The target is an XRE family transcriptional regulator from Sphingobacterium, or possibly one domain of it.

Target sequence: MNEKHDKKTDINLKKLEDALKNIKARFQSNEIKHMKEIATPSFYVNGLYKAMSMGYNTFITRFEHPEELTLKDILKLADISNTDADLIFKIAIENAKKEHEKYDISHLTEK

Starting nanobody, numbered sequentially along the chain: QVQLVESGGGLVQPGRSLRLSCAASGYTFGFGFMAWYRQAPGKQRELVASIISDGIIYYADSVKGRFTISRDNGKNTVYLQMNSLKPEDTAVYYCNVRFSEYWGQGTQVTVSS

Computed backbone of the complex, before any changes:
């Protein structure tokens, strides 16, 4: 299988395609338990953060701390990997809930 | 239901140009990973060009410098501009959402004297 890449953008198309296929498969099989797993060398981080239209640091930070992912970020990941967005949302929400400390609003509802 | 419709094919002489279009209904391309493939008689379908996200673009070596892929999300359409056409470019051209079942029916391009 021929390697395809554009030297101008310094992205290896085959590695990116393989990473996106792997992402889809792992969400479909429920193997991804935390969004940070996407931000690892197993998934060709250099190609992925560019495909997500993010800087490297933003990409790492948002996937390590999924409560910082926007809805558009999740939809973009779903689009580029052709993955059911609901599968991705489920994981991101589960991650965010586990990290979340309950916000005490008793001062807002007293009266 | 999703439908992809290719158009713009035809019979042209070597050295001429054609512009292919792929319009979608029931699906919004958005940031999707779109590709043009082609299949000549007796050959396997091969990737010609692809575009992902905000314009990460790849071309097969055989078409680099001659073909240009683009998209217009306002029209929900992906294009393939084919310049300096050669007889070897003769094939049915297909539009595809990468990693999905969504394919068009194809459009014939014939480059011949």
């Amino acid at each position: 299988m021929n390697e395809k890449h554009d030297k101008k953008t310094d992205i290896n198309l085959k590695k990116l395609e393989d990473a996106l296929k792997n992402i889809k498969a792992r969400f479909q099989s429920n193997e991804i338990k935390h969004m940070k797993e996407i931000a690892t060398p197993s998934f060709y981080v250099n190609g992925l953060y560019k495909a997500m239209s993010m800087g490297y640091n933003t990409f790492i930070t948002r996937f390590e701390h999924p409560e910082e992912l926007t809805l558009k970020d999740i939809l973009k990941l779903a689009d580029i990997s052709n993955t059911d967005a609901d599968l991705i949302f489920k994981i991101a929400i589960e991650n965010a809930k586990k990290e979340h400390e309950k916000y005490d609003i008793s001062h807002l509802t007293e009266k | 239901q999703v439908q992809l419709v290719e158009s713009g094919g035809g019979l042209v002489q070597p050295g001429r140009s054609l512009r292919l279009s792929c319009a979608a209904s029931g699906y919004t391309f958005g940031f999707g990973f779109m590709a043009w493939y082609r299949q000549a008689p007796g050959k396997q379908r091969e990737l010609v060009a692809s575009i992902i996200s905000d314009g990460i673009i790849y071309y097969a070596d055989s078409v680099k410098g001659r073909f240009t892929i683009s998209r217009d999300n306002g029209k929900n359409t992906v294009y393939l501009q084919m310049n300096s056409l050669k007889p070897e470019d003769t094939a049915v051209y297909y539009c595809n959402v990468r990693f999905s079942e969504y394919w068009g029916q194809g459009t014939q391009v014939t480059v011949s004297s």

All structures and binding changes described here come from computation, and none has been measured in the laboratory.

Trial 1 makes the replacements G32K/I52M/Y58W/F99P, spread across the binder's three CDR loops. The starting design, which serves as the current lead, cannot be placed reliably on the target, so the old residues have no known contacts. If these replacements are engineered into the binder, the target is predicted to find it a looser partner. The variant's position is also uncertain, leaving no structural explanation, and it is set aside.

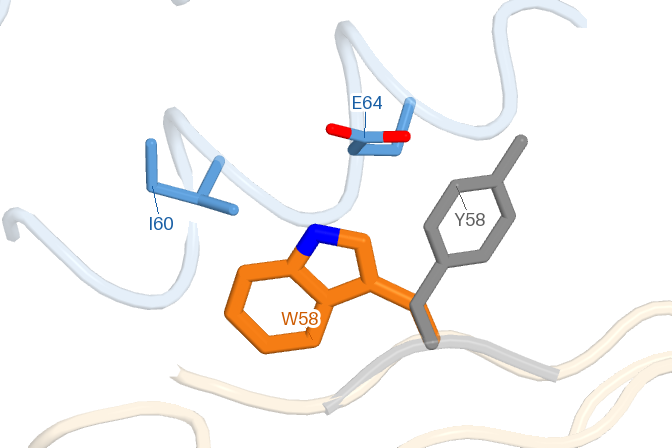
Y58W is shown near target Ile60 and Glu64, with the old binder laid onto the new pose; in the close-ups, old side chains are gray, new ones orange and target residues blue. The close-ups each come from a single predicted structure, whose polar contacts are dashed; a bond that most other predictions lack is treated as absent in the text.

Trial 2 introduces F31W/Y58S, enlarging an aromatic residue in CDR1 and removing one from CDR2. Neither old side chain has an established partner. The pair weakens predicted binding. Again no dependable pose emerges, so the two effects cannot be explained or separated, and the current lead stands.

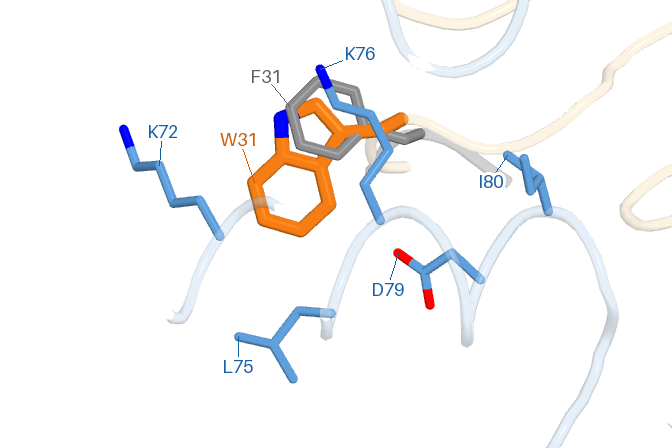
F31W is shown with target Lys72, Leu75, Lys76, Asp79 and Ile80.

Trial 3 tests S53H, placing a ring on a small CDR2 residue whose contacts are likewise unknown. For this variant, computed affinity relative to the current lead falls. Without a reliable complex the cause remains open, and the binder keeps Ser53.

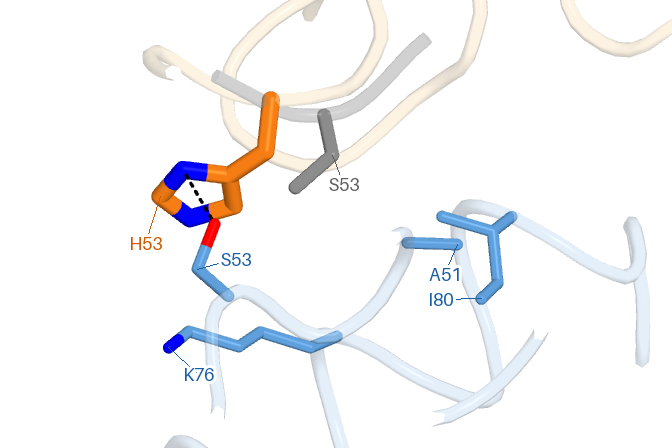
S53H is shown with target Ala51, Ser53, Lys76 and Ile80.

Trial 4 combines F31W/F99L, replacing phenylalanines of undetermined role in CDR1 and CDR3. Built from the current lead, the variant is predicted to be the stronger binder, and it takes over. A defined pose now appears. Binder Trp31 rests against target Lys76 and Asp79 and forms a backbone hydrogen bond to Asp79, while binder Leu99 meets target Glu17, Leu20, Lys21, Ser81 and Asn82. A broad indole suits the carbon chain of a lysine, and leucine suits the nonpolar surface around Leu20. Both may help, but F31W also appeared in the weaker variant of trial 2, and neither replacement is tested alone.

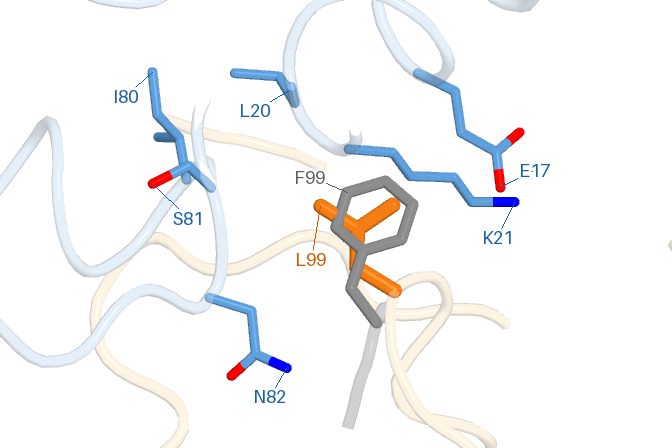
F99L is shown with target Glu17, Leu20, Lys21, Ile80, Ser81 and Asn82.

Trial 5 makes the replacement S53W. In the current lead, binder Ser53 lies against target Ala51 and hydrogen-bonds to its backbone. With tryptophan here, the target is expected to find the binder a much looser partner. The pose becomes uncertain, and serine stays. Together with the histidine result, this suggests that a small hydroxyl group can approach the target backbone where a ring cannot.

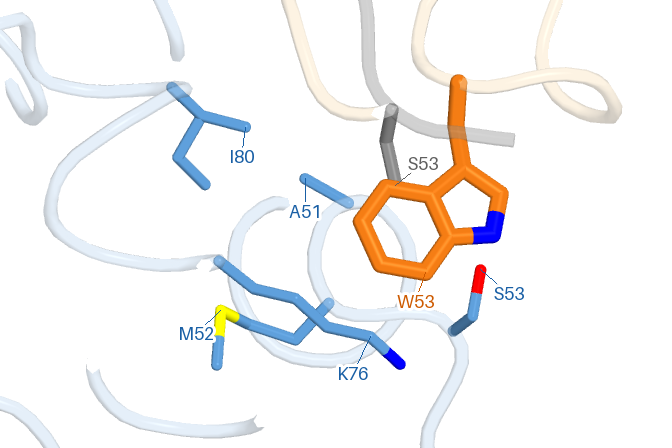
S53W is shown with target Ala51, Met52, Ser53, Lys76 and Ile80.

Trial 6 tests G32A in CDR1, where the glycine only grazes target Asp79 and Ile80. The added methyl group improves predicted binding and is carried forward. Ala32 itself merely brushes Asp79. Elsewhere, binder Trp31 reaches target Lys72 and binder Leu99 gains a backbone hydrogen bond to target Lys24, although binder Tyr27 loses its hydrogen bond to target Asn82. The benefit is probably indirect: alanine restricts the backbone more than glycine does and may steady the loop that presents Trp31.

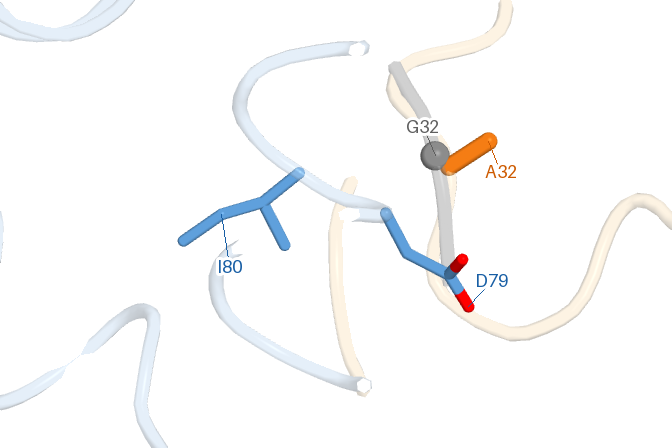
G32A is shown with target Asp79 and Ile80.

Trial 7 introduces F33I/R98H. Binder Phe33 in CDR1 leans on target Glu17, and binder Arg98 in CDR3 forms a salt bridge with the same glutamate. For this variant, modelled affinity falls steeply, so the current lead is retained. Ile33 contacts target Ile80 instead, and His98 touches Glu17 without the salt bridge, as expected of a shorter, mostly neutral side chain. Binder Ile52 and Ile56 also lose their packing against target Ile80 and Ala51, respectively. Loss of the ring, the charge or both could be responsible.

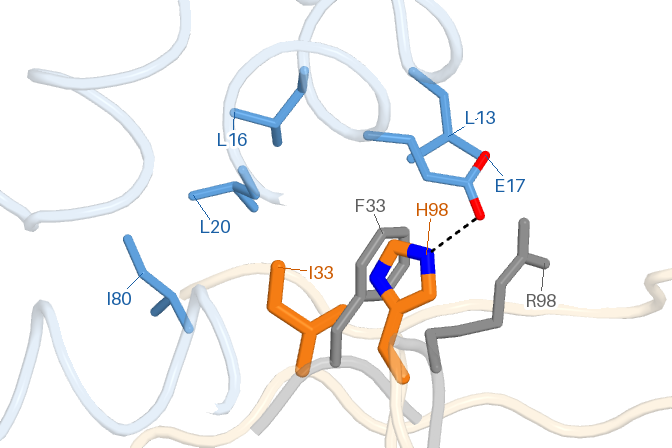
F33I/R98H is shown with target Leu13, Leu16, Glu17, Leu20 and Ile80.

Trial 8 pairs A32V/F33L in CDR1, where the alanine skims target Asp79 and the phenylalanine contacts target Glu17. The variant is predicted to be far weaker than the current lead and is discarded. It has no reliable pose. Branched valine may crowd the loop, and both variants lacking an aromatic residue at position 33 have fared poorly, but each carries a second replacement that prevents a firm conclusion.

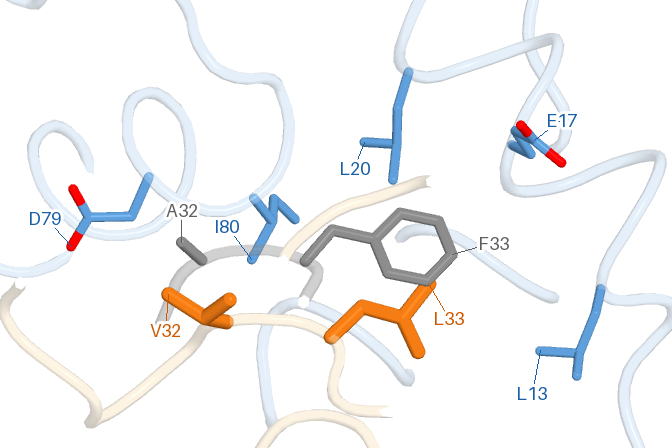
A32V/F33L is shown with target Leu13, Glu17, Leu20, Asp79 and Ile80.

Trial 9 makes the replacements F33W/Y58S/Y59E/S100G. Binder Phe33 contacts target Glu17; in CDR2, Tyr58 lies on target Leu13 and Tyr59 has no steady partner; in CDR3, Ser100 grazes target Asn82. If this set is engineered into the binder, the target is predicted to find it a tighter partner, and the variant becomes the current lead.

The pose shifts. Binder Trp33 spans target Glu17 and Leu20. Binder Ser58 keeps contact with Leu13 and hydrogen-bonds to the backbone of target Ile11, binder Glu59 forms a salt bridge with target Lys8, and Gly100 makes no lasting contact. The binder's framework contributes too, with Tyr37 packing against and hydrogen-bonding to Glu17, and Leu47 meeting Leu13. In exchange, binder Trp31 gives up its backbone bond to target Asp79, and binder Ile52 and Ser53 lose packing against target Ile80 and Ala51, respectively. The larger ring and new polar pairings plausibly outweigh these losses, but credit belongs to the set as a whole.

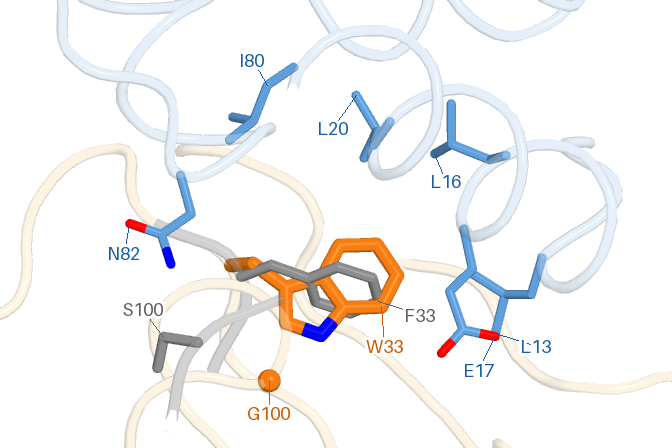
F33W and S100G are shown with target Leu13, Leu16, Glu17, Leu20, Ile80 and Asn82.

Trial 10 tests I52Y. Binder Ile52, in CDR2, nestles among target Ile11, Leu13, Leu16 and Ala51. Tyrosine greatly weakens predicted binding and is not adopted. The complex can no longer be modelled with confidence. This hydrophobic cluster probably fits a compact aliphatic side chain and accommodates a long ring with a polar tip poorly.

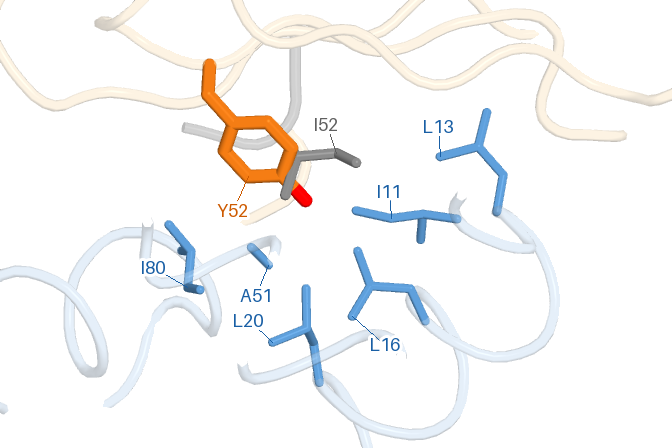
I52Y is shown with target Ile11, Leu13, Leu16, Leu20, Ala51 and Ile80, the variant being laid onto the earlier design's pose.

Trial 11 introduces W31F/L99D. Binder Trp31 covers target Lys72, Leu75, Lys76 and Asp79, while binder Leu99 contacts target Leu20, Lys21 and Ser81. For this variant, computed affinity falls sharply, and both old residues stay. No secure pose remains. Phenylalanine offers less surface than tryptophan, and aspartate would bring a charge against Leu20, so either could contribute.

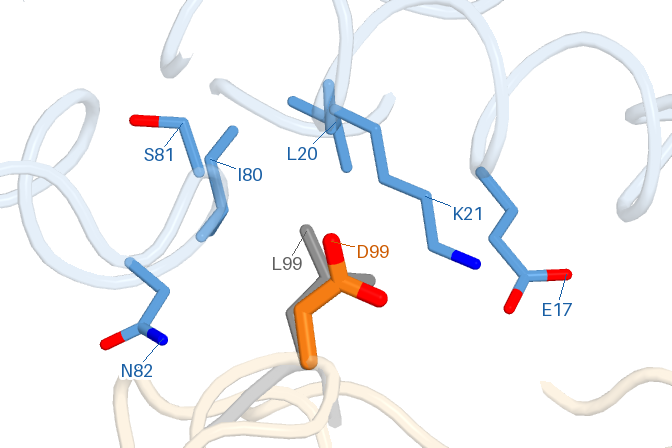
L99D is shown with target Glu17, Leu20, Lys21, Ile80, Ser81 and Asn82.

Trial 12 combines D54Q/R98G. Binder Asp54, in CDR2, sits near the like charge of target Asp6, and binder Arg98 now packs against target Asn82 with both side-chain and backbone hydrogen bonds. Built from the current lead, the variant is predicted to be much the weaker binder and is dropped. Gln54 only brushes target Ser53 and Lys76, and Gly98 retains just the backbone bond. Binder Trp31 regains its bond to target Asp79 and Trp33 reaches target Leu13 and Leu16, but binder Tyr37 and Leu47 lose packing on target Glu17, and Ile52 leaves Leu13. Any relief of charge repulsion seems to be outweighed, perhaps because glycine removes a long side chain and loosens CDR3.

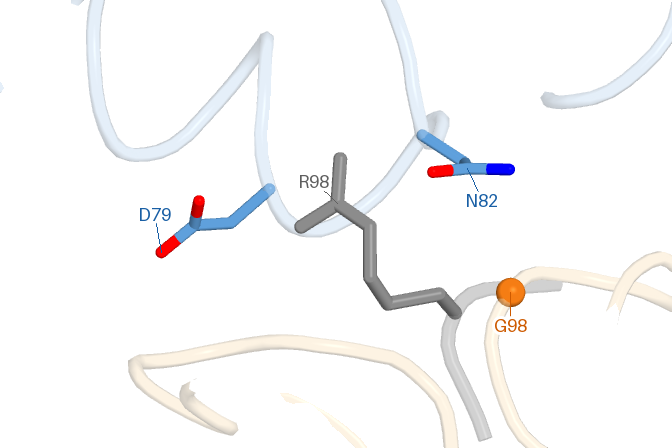
R98G is shown with target Asp79 and Asn82.

Trial 13 makes the replacement G55I in CDR2, where the glycine backbone hydrogen-bonds to target Asp6 and to the backbone of target Lys7. With isoleucine here, the target is expected to find the binder an essentially unchanged partner, so the current lead keeps glycine. The pose shifts, and Ile55 trades those bonds for packing on target Thr9. Binder Trp31, Trp33 and Ile52 gain contacts with target Asp79, Leu16 and Ile80, respectively, while binder Tyr37 loses Glu17 and Leu47 loses Leu13. The gains and losses apparently cancel.

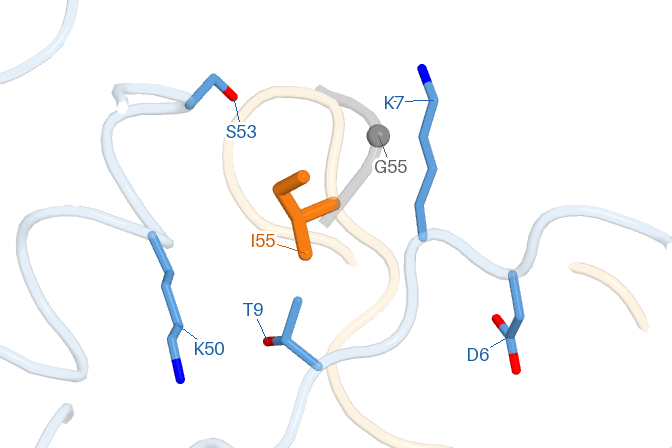
G55I is shown with target Asp6, Lys7, Thr9, Lys50 and Ser53.

Trial 14 tests I52S/D54T, altering the binder isoleucine in the target's hydrophobic cluster and the binder aspartate near target Asp6. The pair severely weakens predicted binding and is rejected. The binder's placement becomes uncertain. Serine probably leaves the cluster underfilled, consistent with a need for matched size and nonpolar character at position 52. However, both variants that replace Asp54 have lost heavily, so that residue may matter despite its charge.

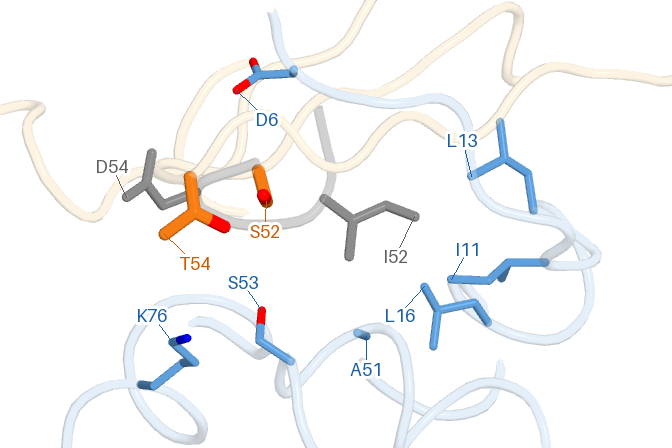
I52S/D54T is shown with target Asp6, Ile11, Leu13, Leu16, Ala51, Ser53 and Lys76, the variant being laid onto the earlier design's pose.

Trial 15 introduces I56T/L99D. Binder Ile56, in CDR2, rests on target Thr9, and binder Leu99 lies against target Leu20, Lys21 and Ser81. For this variant, modelled affinity falls a long way, and the current lead stands. There is no trustworthy pose. L99D has now accompanied large losses with different partners, which suggests, without isolating it, that the nearby Lys21 cannot compensate for placing a carboxylate against Leu20.

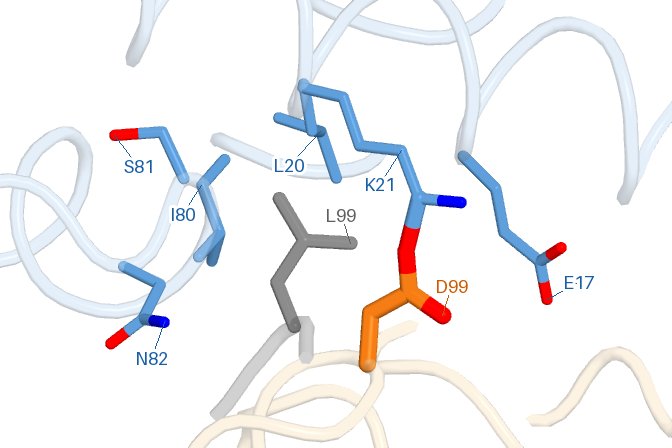
L99D is shown with target Glu17, Leu20, Lys21, Ile80, Ser81 and Asn82.

Trial 16 pairs R98K/G100N in CDR3. Binder Arg98 packs against and hydrogen-bonds to target Asn82, whereas Gly100 has no steady contact. Built from the current lead, the variant is predicted to be the stronger binder, and both replacements are kept. Lys98 still lies against Asn82 but lacks the arginine's hydrogen bonds. Binder Leu99 gains a backbone hydrogen bond to Asn82, and Asn100 packs against target Lys21. Unlike histidine or glycine, lysine preserves length and positive charge, while asparagine adds contact surface. Their separate contributions are unknown.

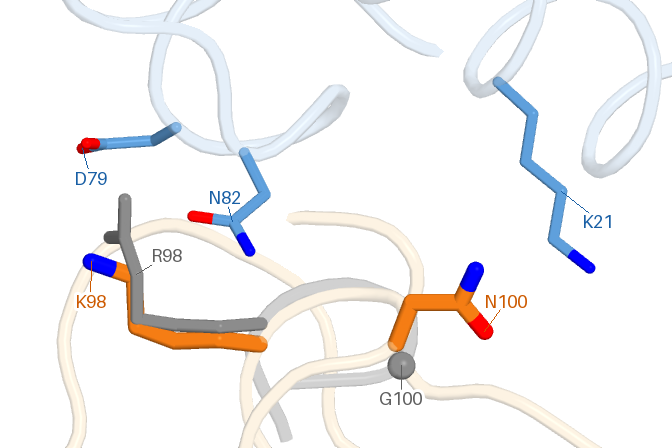
R98K/G100N is shown with target Lys21, Asp79 and Asn82.

This variant is the best design overall. It carries F31W/G32A/F33W/Y58S/Y59E/R98K/F99L/S100N, has a confidently modelled interface, and is predicted to bind far better than the starting nanobody.

Final sequence: QVQLVESGGGLVQPGRSLRLSCAASGYTFGWAWMAWYRQAPGKQRELVASIISDGIISEADSVKGRFTISRDNGKNTVYLQMNSLKPEDTAVYYCNVKLNEYWGQGTQVTVSS

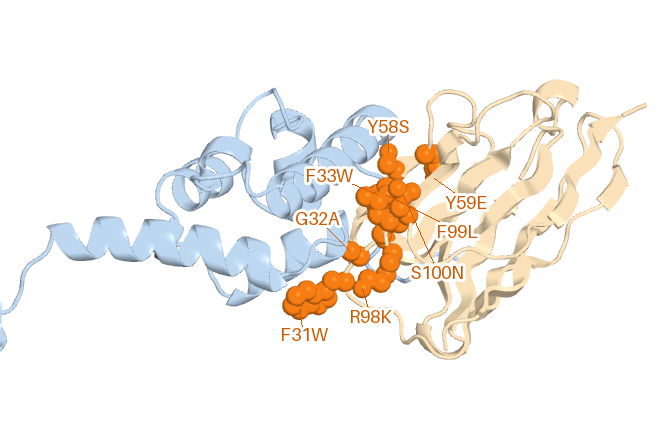
The whole final complex is shown with the target pale blue, the binder pale orange and side chains that differ from the start as orange spheres.

For this target, the predictions favor nonpolar side chains fitted to its helical surfaces. Binder Ile52 fills the cluster of target Ile11, Leu13, Leu16 and Ala51. Tryptophan at binder position 31 covers target Lys72, Leu75, Lys76 and Asp79, with alanine preferred to glycine beside it, and binder Trp33 and Leu99 both meet target Leu20. In the framework, Tyr37 and Leu47 engage target Glu17, with Leu47 also reaching Leu13.

Around this core, the predictions favor well-placed polar groups. Small serines at binder positions 53 and 58 bond to the target backbone, and binder Gly55 and Ile57 pair with the backbone of the target's N-terminal loop. Binder Glu59 and Arg71 form salt bridges with target Lys8 and Asp6, respectively. In CDR3, a long basic residue at 98 lies against target Asn82, which also hydrogen-bonds to binder Glu101, and Asn100 meets target Lys21.

The clearest replacements to avoid are tyrosine at binder position 52 and bulky rings at 53. On the less certain evidence of combined replacements, the predictions also disfavor serine at 52, aspartate at 99, loss of the aromatic ring at 33, short or neutral residues at 98, and removal of Asp54 merely because it lies near a like charge.